User: The target is a Death-on-curing family protein from Bacillota.

Target sequence: MTRYLTPEEIIAINLQVIREFSPNEQAGVRAPELLDSALNRPRQSVFGQDAYPTIYDKAAALFESLVQNHPFHNANKRTAFLALLQFLSYNGYTFMMEPKQAEDFVVDVVNHKYAFEEIVGALRRHAGRR

Starting nanobody, numbered sequentially: QVQLQESGGGLVQAGGSLRLSCAASAALFSTSHMGWYRQAPGKERAAAAAATTDGRTLAADSVKGRFTISRDNAKNTVYLQMNSLKPEDTAVYYCAAERVENPGKIYWGQGTQVTVSS

Co-folded model of the target and the binder:
């Protein structure tokens, strides 16, 4: 059974990131509807079937939507990446990517350089079961 | 008012190919997951393939690798490319739309007959 992030959990991540790395920037939700959309995307069904059947599919959907929807005032990229790691961890997966490679990956997703299935592929290559 | 219109059905030999098209109204298409169901004689209507609004595709195990669904957003049209057809693929094929905001409510086309002879 999949463990999904709650709005409260992801808001807490954003607050922590702001406090730790950019304390002078405004924290919190800029666009609640865009946050809700990102958090619910992994749960969607299509004609009664799971639209995102694997943990990799769900993680990619969450991450892409958070990165591209920009639901927070600040720290959207860092918040989205930490949310990705937390989601994978809750579901028994560990993400392993060198820090520089991870930065480039996040930036490329922000810049729409990956199709969705390429994001899934990257997660499959770099995340494994614990 | 017709919201979904299928075309491209017909008679084809086993091993052959056929491409179904479904034109939808712009309002319905842009807000919907699109799909194809089929109903073989004496059987319940069953999902064959689906394409989400964001471009993911799904296929039933019985047609994986043989059927490919695609969306053309500029033409508000969804296609089903059917290859390596078998007699058991004989059915009425229905275009379907499910609006993202109304899960479980399915808009149906009129259906198009596909007959695969041995």
């Amino acid at each position: 059974m999949t463990r999904y992030l709650t709005p409260e959990e992801i808001i807490a991540i954003n607050l922590q990131v702001i406090r730790e790395f950019s304390p002078n920037e405004q924290a919190g939700v800029r666009a609640p509807e865009l946050l809700d959309s990102a958090l619910n995307r992994p749960r969607q069904s299509v004609f009664g079937q799971d639209a995102y059947p694997t943990i990799y599919d769900k993680a990619a959907a969450l991450f892409e939507s958070l990165v591209q929807n920009h639901p927070f005032h600040n720290a959207n990229k860092r918040t989205a990446f930490l949310a990705l790691l937390q989601f994978l961890s809750y579901n028994g997966y560990t993400f392993m990517m060198e820090p520089k490679q991870a930065e480039d990956f996040v930036v490329d997703v922000v810049n729409h350089k990956y199709a969705f299935e390429e994001i899934v592929g990257a997660l499959r290559r770099h995340a494994g079961r614990r | 008012q017709v919201q979904l219109q299928e075309s491209g059905g017909g008679l084809v030999q086993a091993g052959g190919s056929l491409r179904l098209s479904c034109a939808a109204s712009a309002a319905l298409f842009s807000t919907s997951h699109m799909g194809w169901y089929r109903q073989a004689p004496g059987k319940e209507r069953a999902a064959a393939a689906a394409a989400t609004t964001d471009g993911r595709t799904l296929a039933a195990d019985s047609v994986k690798g043989r059927f490919t669904i695609s969306r053309d957003n500029a033409k508000n049209t969804v296609y089903l490319q059917m290859n390596s057809l078998k007699p058991e693929d004989t059915a009425v094929y229905y275009c379907a739309a499910e609006r993202v905001e109304n899960p479980g409510k399915i808009y149906w086309g009129q259906g198009t007959q596909v007959t695969v002879s041995s």

Reply: All structures and binding outcomes here are computational predictions, and none has been measured.

User: The first mutant has G35P, R56K and A96G. G35 grazes the target's F47, and A96 rests against it. R56, in CDR2, forms salt bridges with target D57 and E117, hydrogen-bonds to the A51 backbone and lies against Y52 and F116. What happens?

Reply: Predicted affinity falls, and no reliable binding arrangement emerges. Lysine keeps the charge but may not bridge as many partners as arginine, though the other replacements could also be responsible.

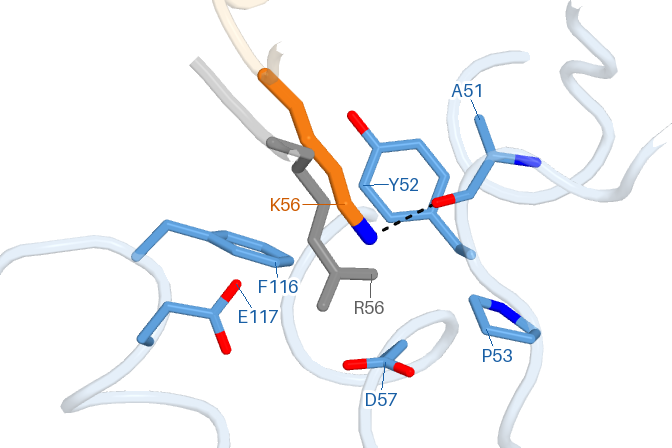
R56K near target A51, D57 and E117, with the old side chain gray, the new one orange and target residues blue. Here and below, any dashes link polar atoms that lie close in one sampled model; some don't hold up in repeat predictions, and the text doesn't count them.

User: What about H33Y, G35Q and R56Y? H33, in CDR1, touches target V46.

Reply: This comes out behind in the prediction, with its placement uncertain. Tyrosine cannot form R56's salt bridges, which is one possible cause.

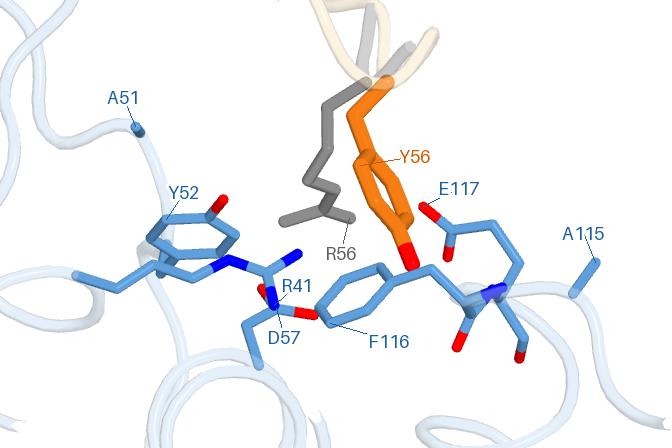
R56Y beside target Y52, D57 and E117.

User: And M34I, R56N and L58F? M34 brushes target F47, while L58 leans on V46.

Reply: The combination is predicted to impair binding and yields no dependable structure. Short, neutral asparagine probably leaves the target's acidic pair without a partner.

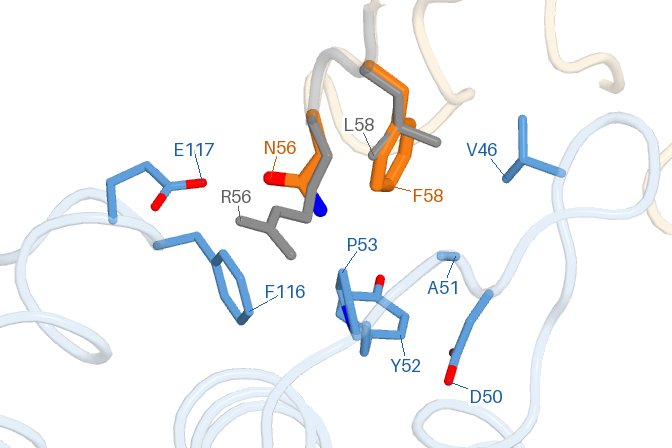
R56N and L58F near target V46, A51 and E117.

User: Next come G35S, R56F and E98S. E98, in CDR3, contacts target F47 and hydrogen-bonds to its backbone.

Reply: The predicted effect is negative, again without a settled position. Losing polar contacts at both 56 and 98 may contribute. The starting design remains the template.

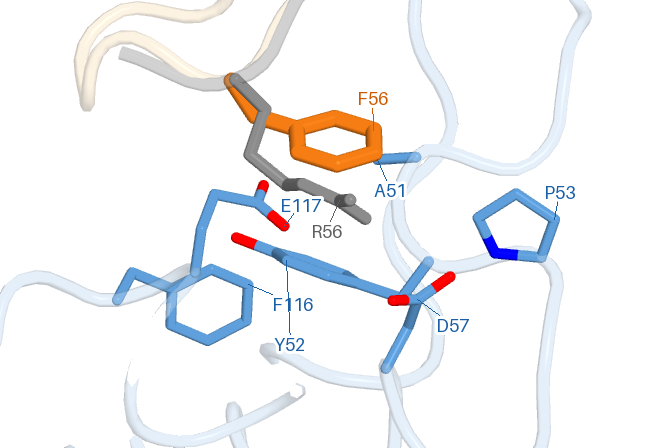
R56F near target D57, F116 and E117.

User: Suppose H33Y, at the contact with target V46, is paired with V100A? V100, in CDR3, only skims target Q44.

Reply: Predicted affinity rises sharply, and this becomes the template. The nanobody shifts: Y33 still touches V46, while A100 meets target S37 and hydrogen-bonds to N40 through its backbone. Binder A47 gains contact with target F47 as A96 and E98 lose theirs, and binder D54 settles against target Y52 and F116. Smaller alanine may let CDR3 approach the target helix, but neither replacement is isolated.

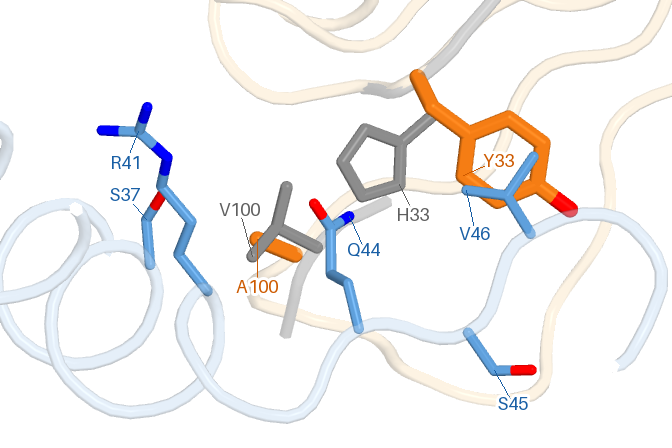
H33Y and V100A near target S37, Q44 and V46.

User: From there, what do Y33V and P103H do? Y33 sits on target V46, and P103 grazes N40.

Reply: The mutant falls far behind in the prediction, with no trustworthy placement. Valine may be too short to cover V46, or losing proline may loosen CDR3.

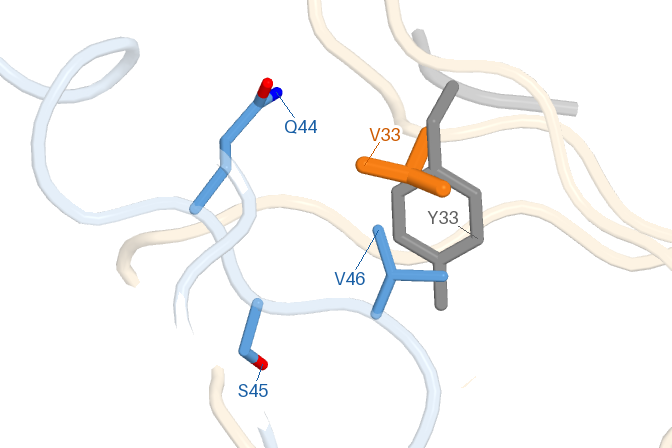
Y33V beside target Q44, S45 and V46.

User: How about T31G, R56G and E101T? T31 brushes target S37 and Q44, and R56 holds A51, D57 and E117. E101 touches target D36 and S37, close to the like-charged E33.

Reply: They are predicted to impair binding severely, leaving the complex ill-defined. Any relief of repulsion at 101 is plausibly outweighed by lost salt bridges and two flexible glycines.

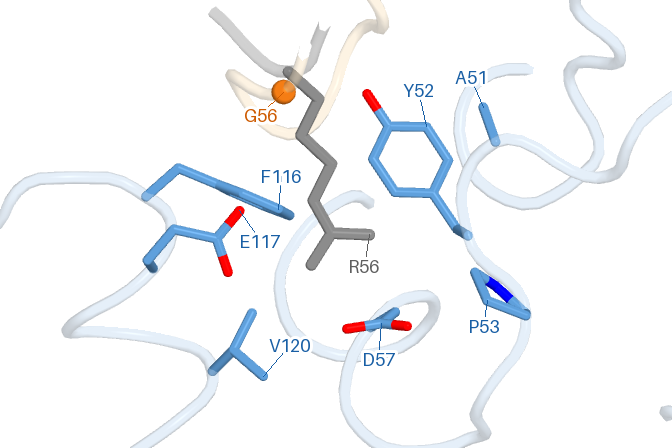
R56G near target A51, D57 and E117.

User: And D54Y with L58Q? D54 has a salt bridge to target R41, hydrogen-bonds to Y52 and touches F116, near the acidic E117. L58 contacts V46.

Reply: Predicted affinity drops steeply, and no convincing arrangement appears. Tyrosine may crowd the site, and polar glutamine may suit V46 poorly.

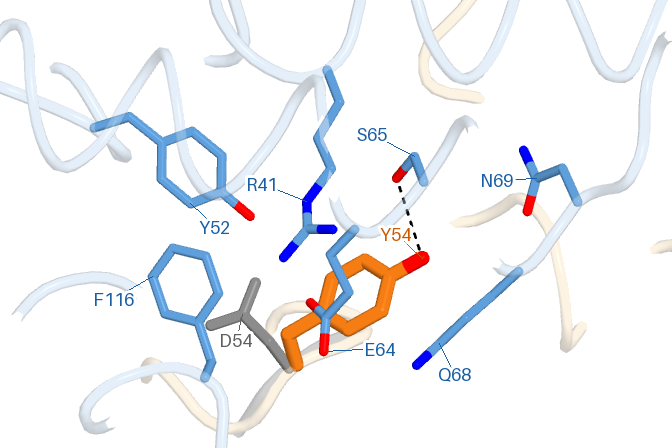
D54Y among target R41, Y52 and F116.

User: What if the same positions take D54S and L58I, along with T53L? T53 just reaches target R41.

Reply: This comes out ahead in the prediction and is the new template. L53 lies along R41, and I58 spreads over target V46, F47 and Q49. S54 keeps only the F116 contact, and the hydrogen bonds from binder R56 and A100 disappear. Added nonpolar contact may compensate for the lost polar bonds.

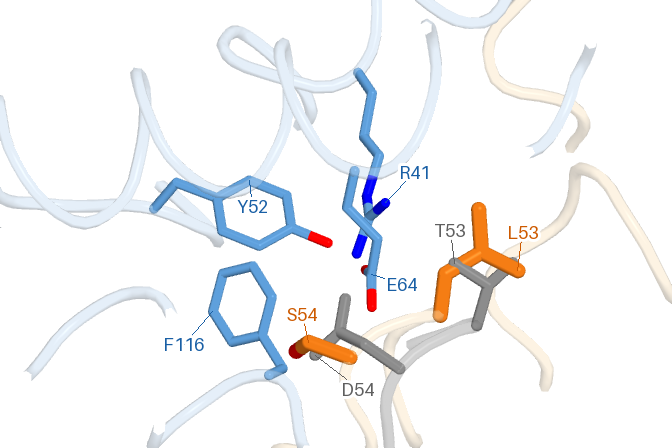
D54S and T53L near target R41, Y52 and F116.

User: What about reverting with L53T and S54D? L53 currently touches target R41, and S54 touches F116.

Reply: The predicted effect is strongly negative, and the placement becomes unreliable. Leucine's contact may matter, yet this mutant differs from the previous template only by L58I, so the positions seem interdependent.

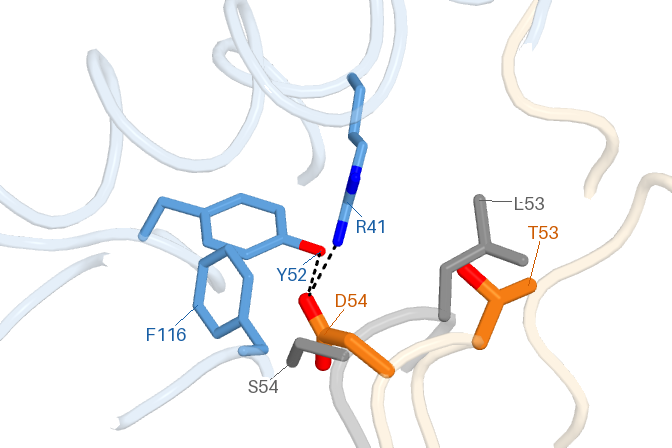
S54D and L53T beside target R41, Y52 and F116.

User: Now S54D comes with I58F and K105R. I58 covers target V46, F47 and Q49, while K105 has no steady partner.

Reply: Predicted affinity falls a long way. D54 regains its bonds to target R41 and Y52, R56 regains A51, and F58 touches V46, F47 and A51. The Q49 contact goes, as does binder A100's contact with R41, and R105 stays free. These contacts do not readily explain so large a drop.

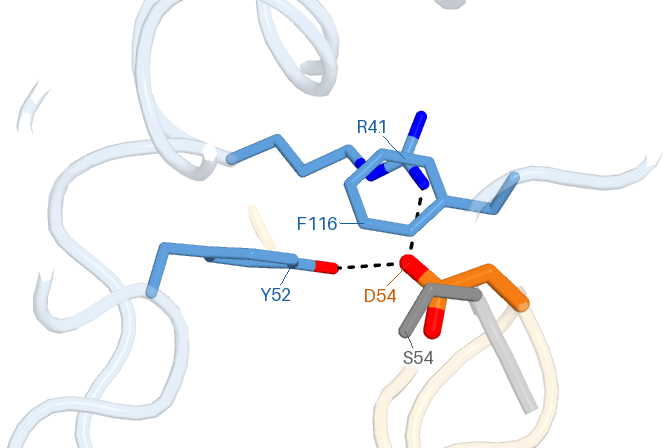
S54D near target R41, Y52 and F116.

User: And S54D and I58F with I106K? I106, in CDR3, has no steady target contact in the template.

Reply: This is predicted to improve binding, and it becomes the template. D54 and R56 recover the same bonds, F58 spans target V46, F47, Q49 and A51, and A100 keeps R41. The broad ring probably suits that loop. Only positions 105 and 106 differ from the preceding mutant, and neither steadily touches the target, so their influence may be indirect.

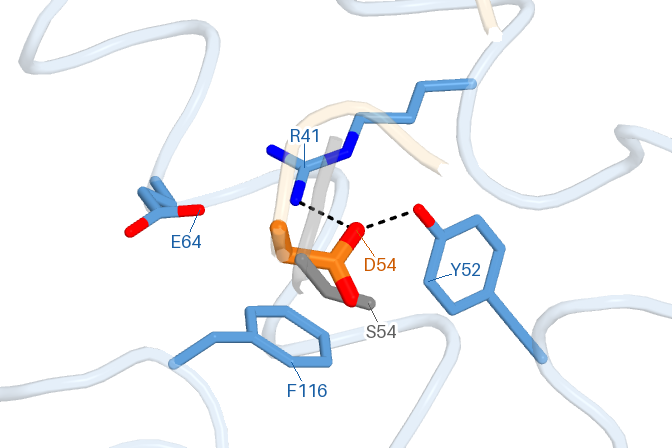
S54D among target R41, Y52, E64 and F116.

User: What follows from R56N, A100I and P103L? R56 binds target A51, D57 and E117, A100 nestles against S37, R41 and Q44, and P103 skims N40.

Reply: The prediction puts this far behind, without a credible complex. The salt bridges cannot form, and isoleucine may be too bulky where alanine fits.

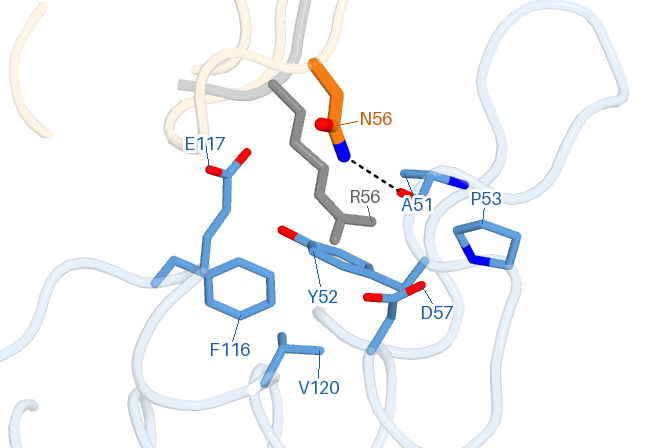
R56N near target A51, D57 and E117.

User: How do Y33H, L53F and D54Y fare? Y33 contacts target V46, L53 now only grazes R41, and D54 bonds to R41 and Y52.

Reply: Predicted affinity plunges, and the nanobody's position is unresolved. Two neighboring rings may overcrowd the area around R41, though Y33H could contribute.

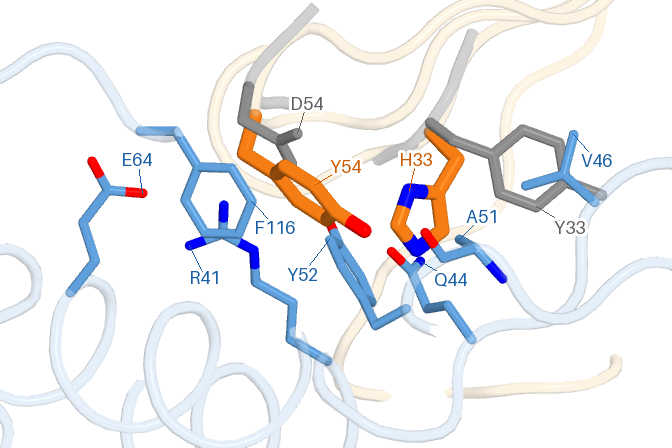
D54Y and Y33H near target R41, V46 and Y52.

User: What about Y33F, E101Q and P103N? Y33 rests on target V46, E101 on D36 and S37, and P103 lightly on N40.

Reply: The predicted effect is heavily negative. F33 touches more of the target, namely Q44, V46, A51 and Y52, but Q101 keeps only D36 and N103 has no steady partner. Binder T31 loses target S37, and binder Y37 loses F47. Those losses may outweigh the gain.

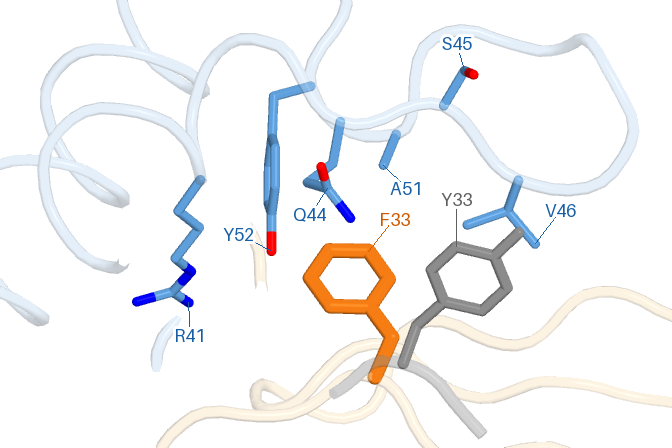
Y33F near target Q44, V46, A51 and Y52.

User: Which design is best overall, and what does this target want?

Reply: The best carries H33Y, T53L, L58F, V100A and I106K, with a confidently modelled interface and predicted binding far better than the start.

Final sequence: QVQLQESGGGLVQAGGSLRLSCAASAALFSTSYMGWYRQAPGKERAAAAAATLDGRTFAADSVKGRFTISRDNAKNTVYLQMNSLKPEDTAVYYCAAERAENPGKKYWGQGTQVTVSS

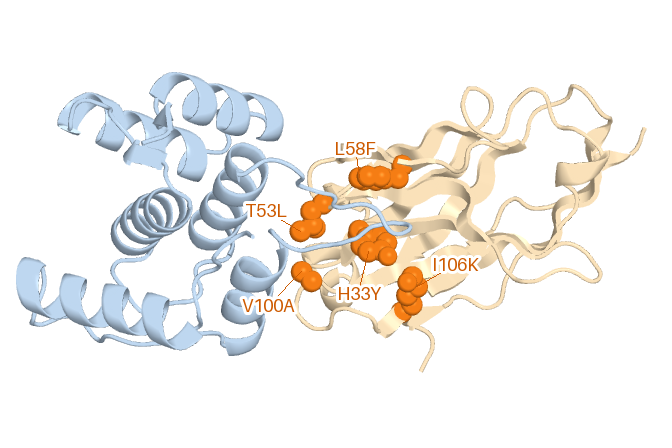
The final complex, with the target pale blue, the binder pale orange and side chains that differ from the start as orange spheres.

The predictions favor nonpolar cover for the target's V46 and F47, supplied by binder Y33 and F58 and framework Y37, A47 and A50. They favor arginine at 56, facing target D57 and E117, and a short side chain at 54: aspartate pairs with target R41, though serine is tolerated alongside L53 and I58. Small A100, with T31 and E101, suits the target helix around S37.

They disfavor replacing R56 or P103, putting tyrosine at 54 and adding bulk at 100. Each of these appears only alongside other replacements, so the individual preferences remain inferences.